Student: The target is a bacterial acetyltransferase: MLVADRDGAIVGYVCYGPTPMTEGTYDLYWIASDPQVRGQGVGASLVSGMEGDLRRQKARIIRVETSATEAYGPTRGFYASMKYNEEARIRDFYKVGDDLIILTKRV

The starting nanobody is: QVQLQESGGGLVQPGGSLRLSCIASGRTDSISAMGWFRQVPGKERTFVSGIRILTGRTYYVNSVKGRFTISRDRAKNTVYLQMNSLKPEDTAVYYCAAYIARDLALYWGQGTQVTVSS

Computed backbone of the complex, before any changes:
Amino acid sequence: MLVADRDGAIVGYVCYGPTPMTEGTYDLYWIASDPQVRGQGVGASLVSGMEGDLRRQKARIIRVETSATEAYGPTRGFYASMKYNEEARIRDFYKVGDDLIILTKRV
Amino acid sequence: QVQLQESGGGLVQPGGSLRLSCIASGRTDSISAMGWFRQVPGKERTFVSGIRILTGRTYYVNSVKGRFTISRDRAKNTVYLQMNSLKPEDTAVYYCAAYIARDLALYWGQGTQVTVSS
């Protein structure tokens, strides 16, 4: 886990870890920031820090598991801006209109 | 407007067990995942375990794998952390967290103290 700190206060988190039963694959569990610092690049800094750590650990693939409902709006643009790409999709997996989406970045 | 209420903390001897509960209210249909963080005084809050609400996929830090089990009851908007084989280094305030992926935000409970000592 990494944190973003501004003047002694934690303003964001990224939680990640190895994907079980794999060699070199890691999950981004979630990423969150304080709404008051939204738009100041905190999310991007956290993702970049995580990616640097994982490259030192010889990671090959970073994956994000999400749904069509969770990806709605600004969250879709965030991962795309960080160069994460849709690797797989199962339509209606959770219910009609809500797909399982796997995003990945090769490192 | 997500409200989280933890319970189940307490004092236990090394090797003992505790079960933490966290009930969510408000905006519960928007919660993507719930989980637990812990904090020792003077140190930053650290991730312990999480569960994605729709799929039941679980995540653990290495130090708790095999000892802690996270689970959910979707009907009650509740997650549980079963903590077995407790060690003195597990002593902390445990915070429930709710993750709303659409917001890229975590929401926190008030915390429950877990103390593992002889």

Every structure and binding outcome here comes from computation rather than measurement.

Can R102L in the binder be regarded as beneficial for engagement of the target?

Tutor: No, it is predicted to be inconsequential. In CDR3, Arg102 rests against target Tyr72 and hydrogen-bonds through its backbone to target Thr75. Leucine trades both for contact with target Glu70, which suggests the arginine is dispensable. The starting sequence remains the working design.

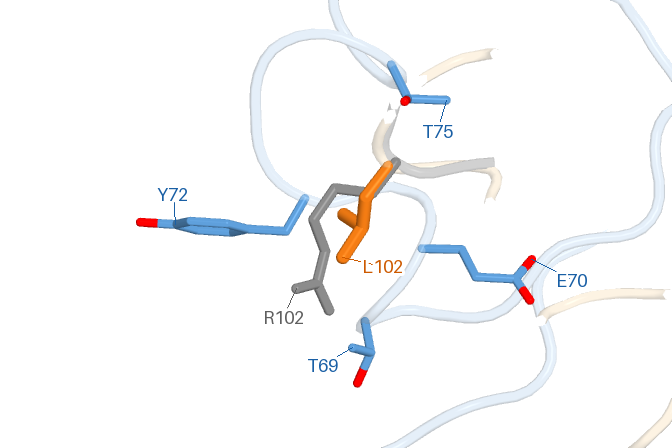
R102L near target Glu70, Tyr72 and Thr75, with the old side chain gray, the new one orange and target residues blue. The close-ups each come from a single predicted structure, whose polar contacts are dashed; the text goes by what most predictions agree on, which may be fewer bonds.

Student: What would you expect if L104N were applied to the binder?

Tutor: Expect weaker binding, likely. Leu104 in CDR3 pairs its backbone with that of target Ser33 and leans on target Phe78. The variant cannot be placed reliably, so its contacts are unknown, but a polar amide may be a poor partner for that aromatic ring.

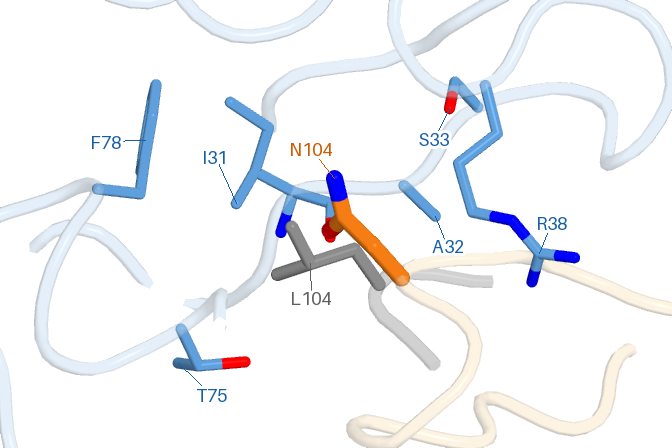
L104N with target Ser33, Thr75 and Phe78.

Student: Does D103S cost us anything in binding to the target?

Tutor: No cost; predicted binding holds. This CDR3 residue hydrogen-bonds to target Arg38 through its backbone, which serine also does, so the negative charge seems unnecessary. With nothing gained, the working design keeps Asp103.

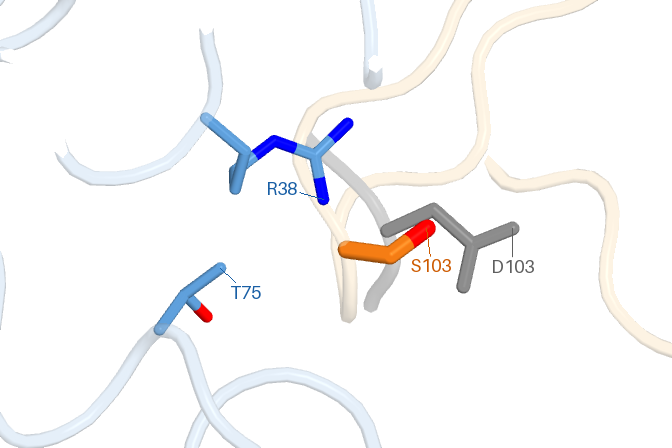
D103S beside target Arg38 and Thr75.

Student: Can S32E be regarded as beneficial?

Tutor: No, it is predicted to be detrimental. Ser32 in CDR1 hydrogen-bonds to target Glu70, whereas glutamate only grazes target Glu65 and Thr66. Binder Arg52 also loses its salt bridge to target Glu70. An added acid is probably repelled by this acidic patch.

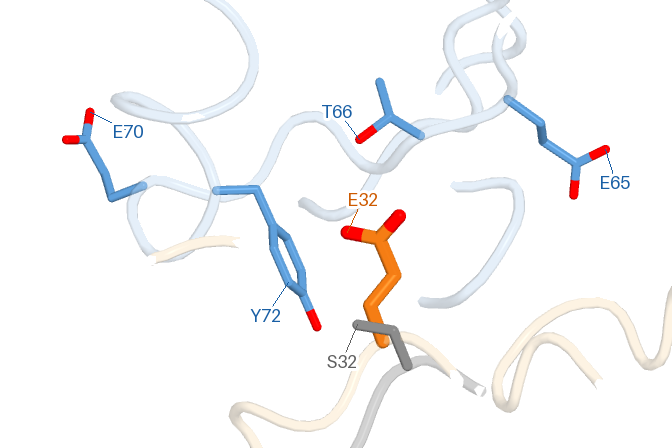
S32E among target Glu65, Thr66 and Glu70.

Student: What would you expect from A101Q?

Tutor: Expect stronger binding, probably. Ala101 in CDR3 touches target Glu70 and makes a backbone hydrogen bond to target Thr75. Glutamine gives up that bond but keeps the Glu70 contact, and adds hydrogen bonds to the target's Thr66 and Glu65 backbone. It seems to reach polar partners that alanine cannot. Binder Arg52 also gains a salt bridge to target Glu65. A101Q enters the working design.

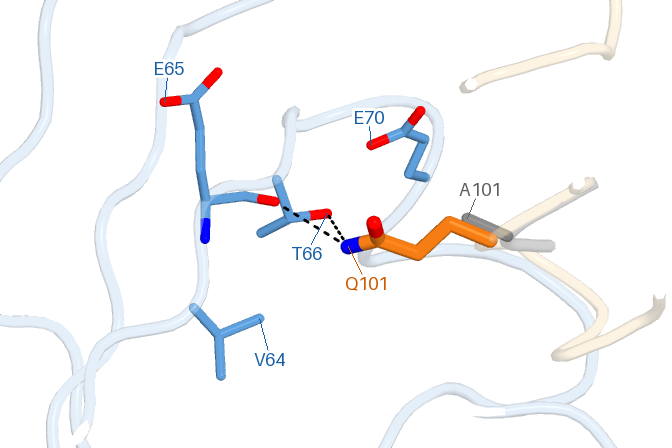
A101Q with target Glu65, Thr66 and Glu70.

Student: Does Q101P cost us anything?

Tutor: Yes, a great deal of predicted binding is lost. No trustworthy bound arrangement emerges, so the reason is an inference: proline cannot reproduce glutamine's hydrogen bonds to target Glu65 and Thr66, and its ring may distort CDR3.

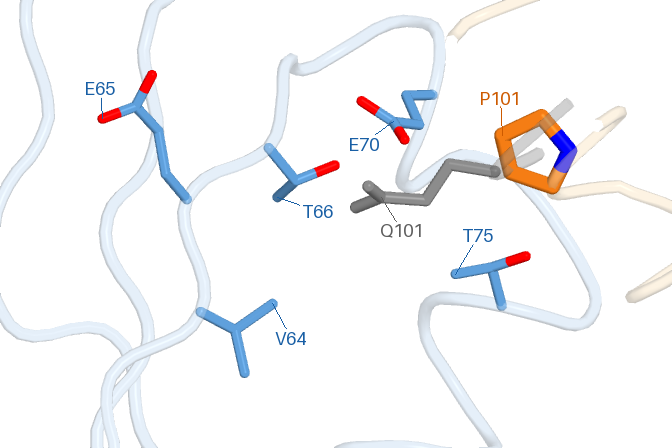
Q101P near target Glu65, Thr66 and Thr75.

Student: Is L104R beneficial for engaging the target?

Tutor: No, the prediction is that it is detrimental. Arginine preserves leucine's backbone bond to target Ser33 and its contact with Phe78, but loses those with target Ile31 and Thr75. Binder Arg52 also loses both salt bridges. Together with the asparagine variant, this suggests the site prefers a hydrophobic side chain.

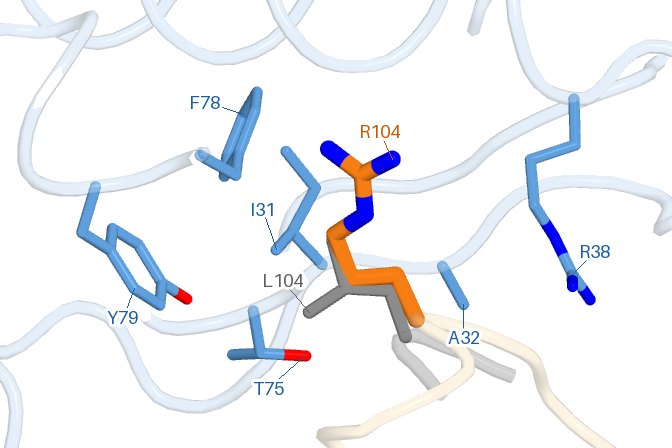
L104R among target Ile31, Thr75 and Phe78.

Student: What should we expect if the binder carries Y59K?

Tutor: Expect weaker binding, likely. Tyr59 in CDR2 lies against target Tyr29. Lysine does too, but a flexible, charged chain may cover that ring less well than another aromatic. Elsewhere, the salt bridge from binder Arg52 to target Glu65 disappears.

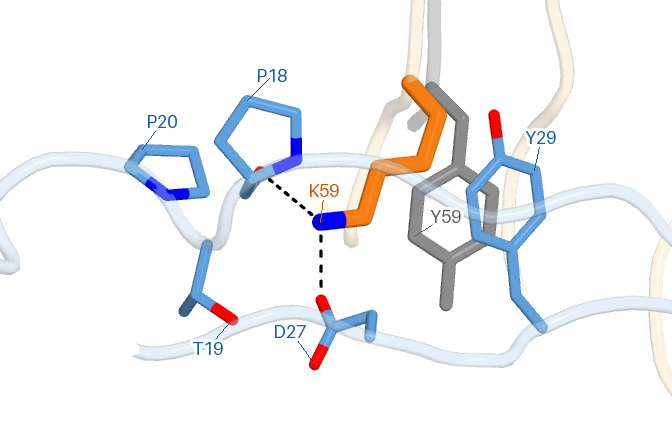
Y59K beside target Pro18, Asp27 and Tyr29.

Student: Does L106H cost us any binding?

Tutor: Yes, binding is predicted to fall. Leucine and histidine at this CDR3 position both touch target Tyr13 and Ala32, so the local contacts don't explain it. Farther away, binder Arg52 loses its salt bridges to target Glu65 and Glu70, though that need not be the cause.

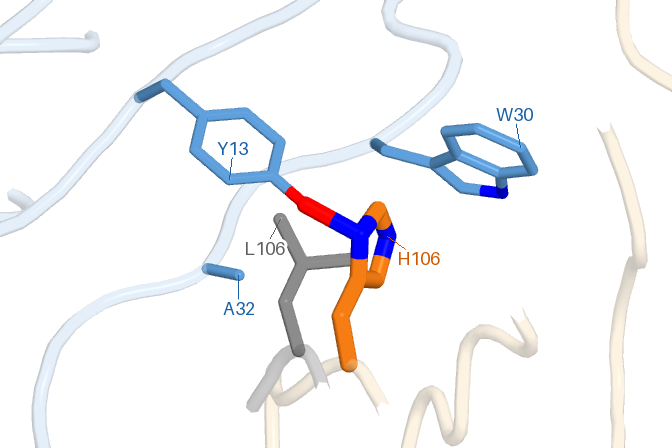
L106H with target Tyr13, Trp30 and Ala32.

Student: Can G35I be counted as beneficial?

Tutor: No, its computed effect is negligible. Gly35 in CDR1 hardly reaches target Trp30, and isoleucine settles against it. However, binder Phe37 loses contact with target Met1 and Cys15, and binder Ser32 loses its hydrogen bond, so gains and losses may cancel. Glycine stays.

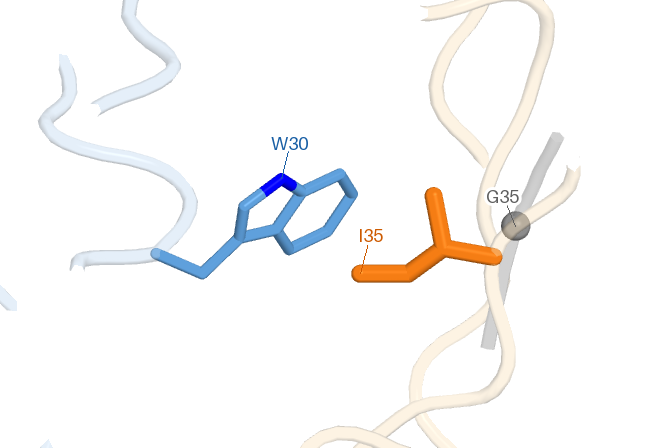
G35I next to target Trp30.

Student: What would you expect if L106D were applied?

Tutor: Expect stronger binding, probably. Aspartate retains leucine's contacts with target Tyr13 and Ala32 and adds a hydrogen bond to that tyrosine, which histidine does not make. A carboxylate is a good acceptor for a tyrosine hydroxyl, which may explain the gain. Binder Leu104 also picks up a backbone hydrogen bond to target Arg38. L106D joins A101Q in the working design.

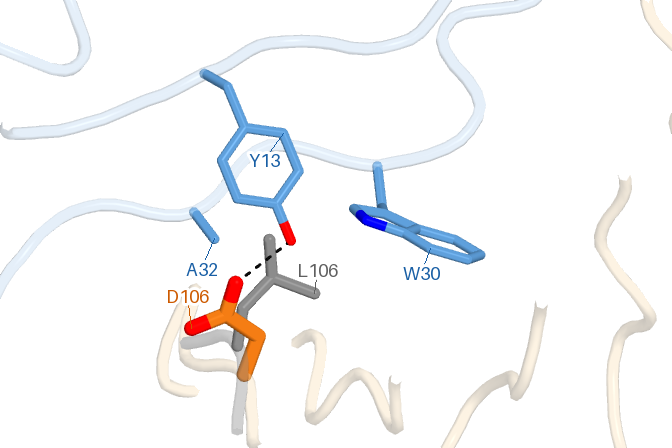
L106D with target Tyr13, Trp30 and Ala32.

Student: Does Y99V cost us anything against the target?

Tutor: Yes, modelled binding is lost. Tyr99 in CDR3 sits against target Trp30 and Ile31 and hydrogen-bonds to the latter's backbone. Valine, short and without a hydroxyl, keeps only the tryptophan contact. Binder Gln101 also loses its bonds to target Glu65 and Thr66, so the tyrosine may help position the loop.

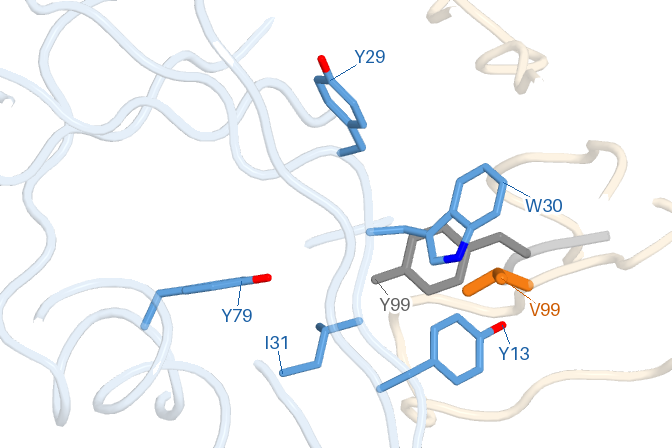
Y99V near target Tyr29, Trp30 and Ile31.

Student: Can A33Q be regarded as beneficial for engagement?

Tutor: No, it is predicted to make little difference. Like alanine, glutamine at this CDR1 position touches target Trp30, and it adds a hydrogen bond to the target's Tyr29 backbone. But binder Arg52 loses its own bond to that backbone while regaining salt bridges, so interactions seem merely redistributed. The substitution is not carried forward.

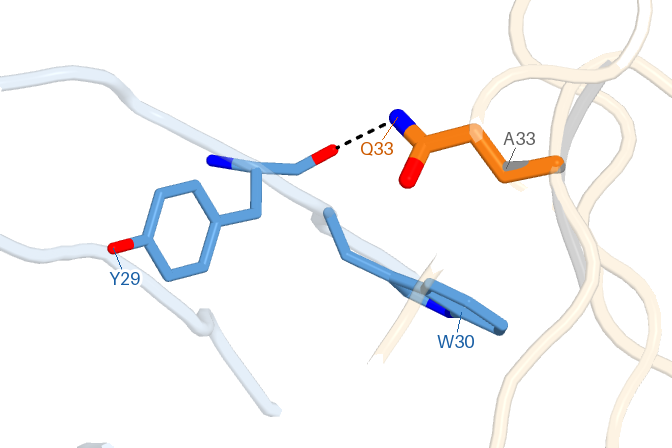
A33Q beside target Tyr29 and Trp30.

Student: What would you expect with Q101N?

Tutor: Expect weaker binding, likely. Asparagine still hydrogen-bonds to target Thr66 and adds a bond to target Glu70, but misses the target's Glu65 backbone. It offers the same amide on a chain one carbon shorter, so reach appears to matter.

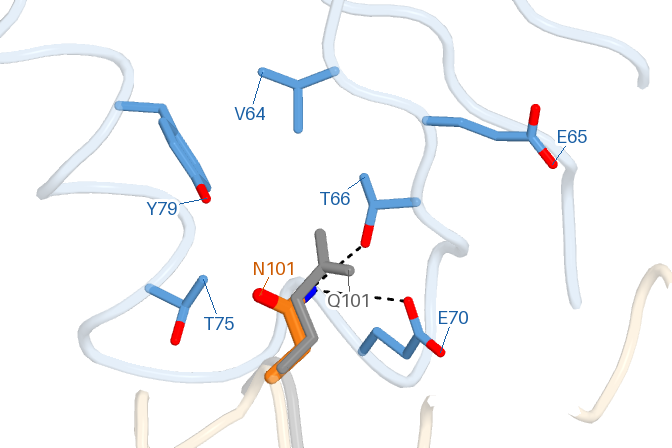
Q101N among target Glu65, Thr66 and Glu70.

Student: Is there any cost in binding from A105T?

Tutor: No cost; binding is expected to hold. Alanine and threonine at this CDR3 position both just brush target Ala32 and Arg38, and no other contacts change. The working design keeps alanine.

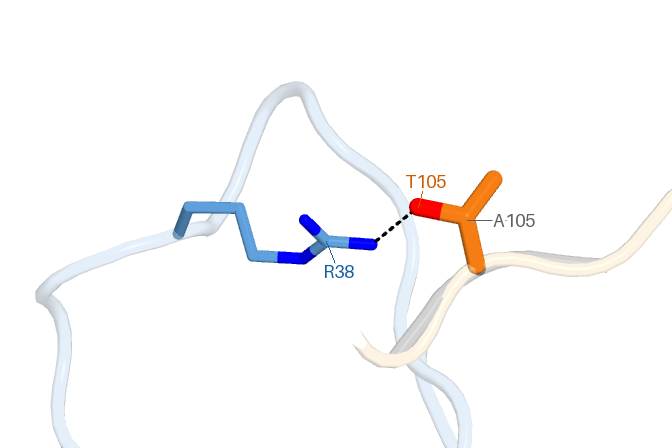
A105T next to target Arg38.

Student: Can G35Y be regarded as beneficial?

Tutor: No, it is predicted to be severely detrimental. Glycine only skims target Trp30, and the tyrosine variant yields no dependable picture of the complex. Since isoleucine is tolerated, there seems to be some room here, but perhaps too little for a rigid aromatic ring.

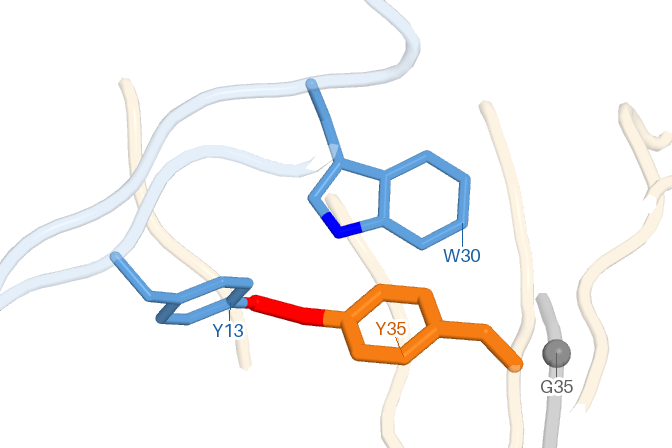
G35Y with target Tyr13 and Trp30.

Student: What would you expect if L54R were applied to the binder?

Tutor: Expect stronger binding, probably. Leu54 in CDR2 contacts only target Tyr94. Arginine keeps that contact while forming a hydrogen bond to target Ser67 and salt bridges to target Glu70 and Asp98. Its hydrocarbon stem plausibly does leucine's job while its positive tip complements the nearby acids. L54R is added to the working design.

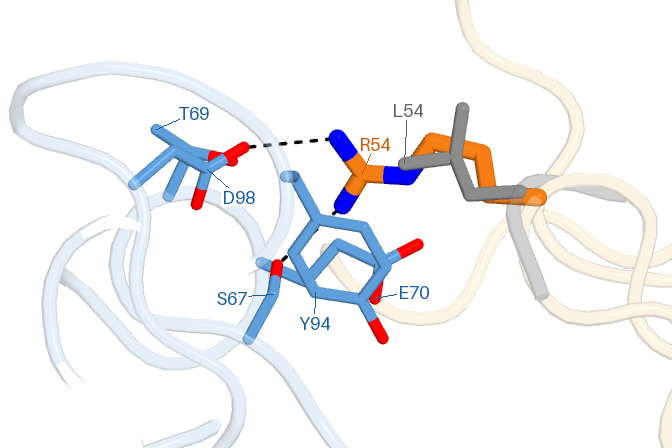
L54R among target Ser67, Glu70, Tyr94 and Asp98.

Student: Does S32G cost us anything?

Tutor: Yes, predicted binding drops. Without serine's hydroxyl, the hydrogen bond to target Glu70 becomes a glancing contact, and binder Thr55 also loses its bond to target Glu65. As glutamate fares worse than serine too, a small hydrogen-bond donor seems to suit this spot.

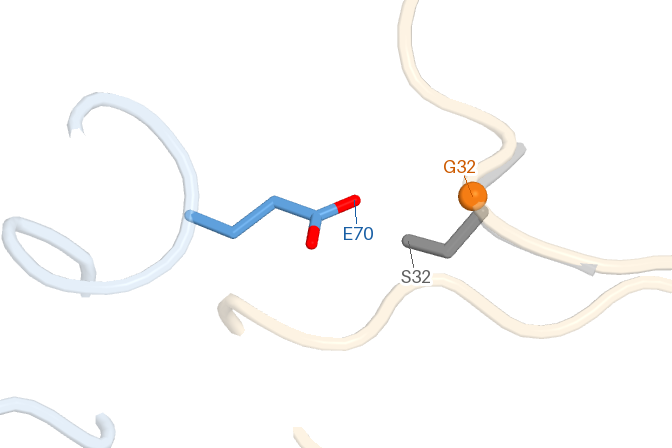
S32G beside target Glu70.

Student: Can R52K be considered beneficial for engagement of the target?

Tutor: No, its modelled effect is detrimental. Arg52 in CDR2 hydrogen-bonds to the backbones of target Tyr29 and Glu65 and rests against that glutamate. Lysine keeps only the bond to Glu65. The charge is unchanged, so arginine's broad head, with its several donors, is probably what counts.

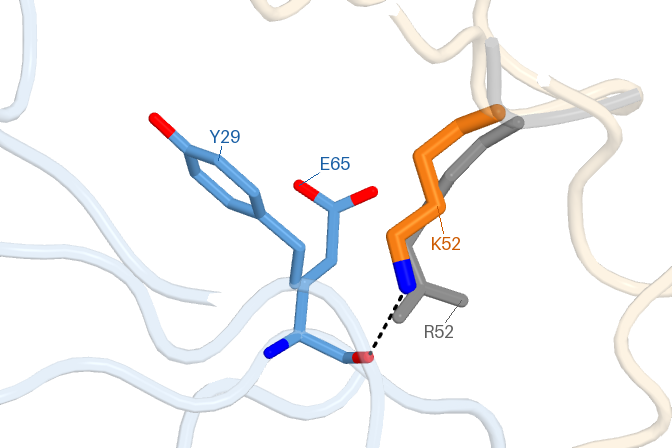
R52K with target Tyr29 and Glu65.

Student: Which design is best overall?

Tutor: The one carrying L54R/A101Q/L106D. It is predicted to bind far better than the start, although confidence in its modelled interface is only moderate. Its sequence is: QVQLQESGGGLVQPGGSLRLSCIASGRTDSISAMGWFRQVPGKERTFVSGIRIRTGRTYYVNSVKGRFTISRDRAKNTVYLQMNSLKPEDTAVYYCAAYIQRDLADYWGQGTQVTVSS

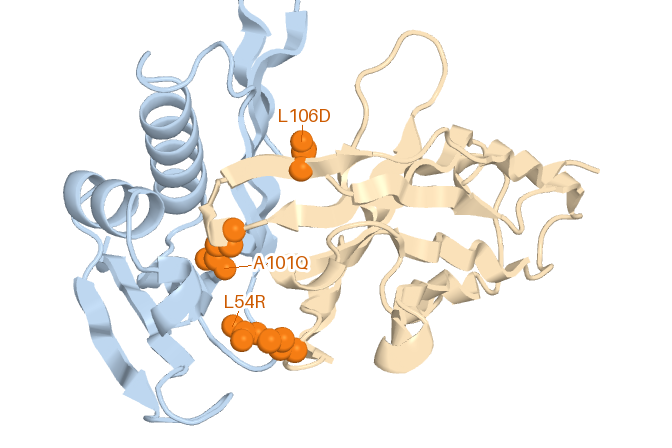
The whole final complex, with the target pale blue, the binder pale orange and the L54R/A101Q/L106D side chains as orange spheres.

Student: So what does this target want from a binder?

Tutor: The predictions favor aromatic cover for the target's Tyr13, Tyr29 and Trp30. Binder Tyr59 and Tyr99 supply it, along with framework Phe37, Phe47 and Trp108, whose importance rests on contacts alone. They also favor a hydrophobic residue at binder position 104, against target Phe78, and an aspartate at binder position 106 to hydrogen-bond with target Tyr13.

Around the target's acidic Glu65, Glu70 and Asp98, they favor positive charge and hydrogen-bond donors of suitable length: on the binder, arginines at 52 and 54, glutamine at 101 and serine at 32. Binder positions 33, 102, 103 and 105 each tolerate the one substitution tried, without benefit.

The predictions argue against giving the binder an acid or glycine at 32, tyrosine at 35, lysine at 52 or 59, valine at 99, proline or a shorter amide at 101, a polar or charged residue at 104, or histidine at 106. What they reward here is a side chain that keeps the existing packing and also reaches a new polar partner.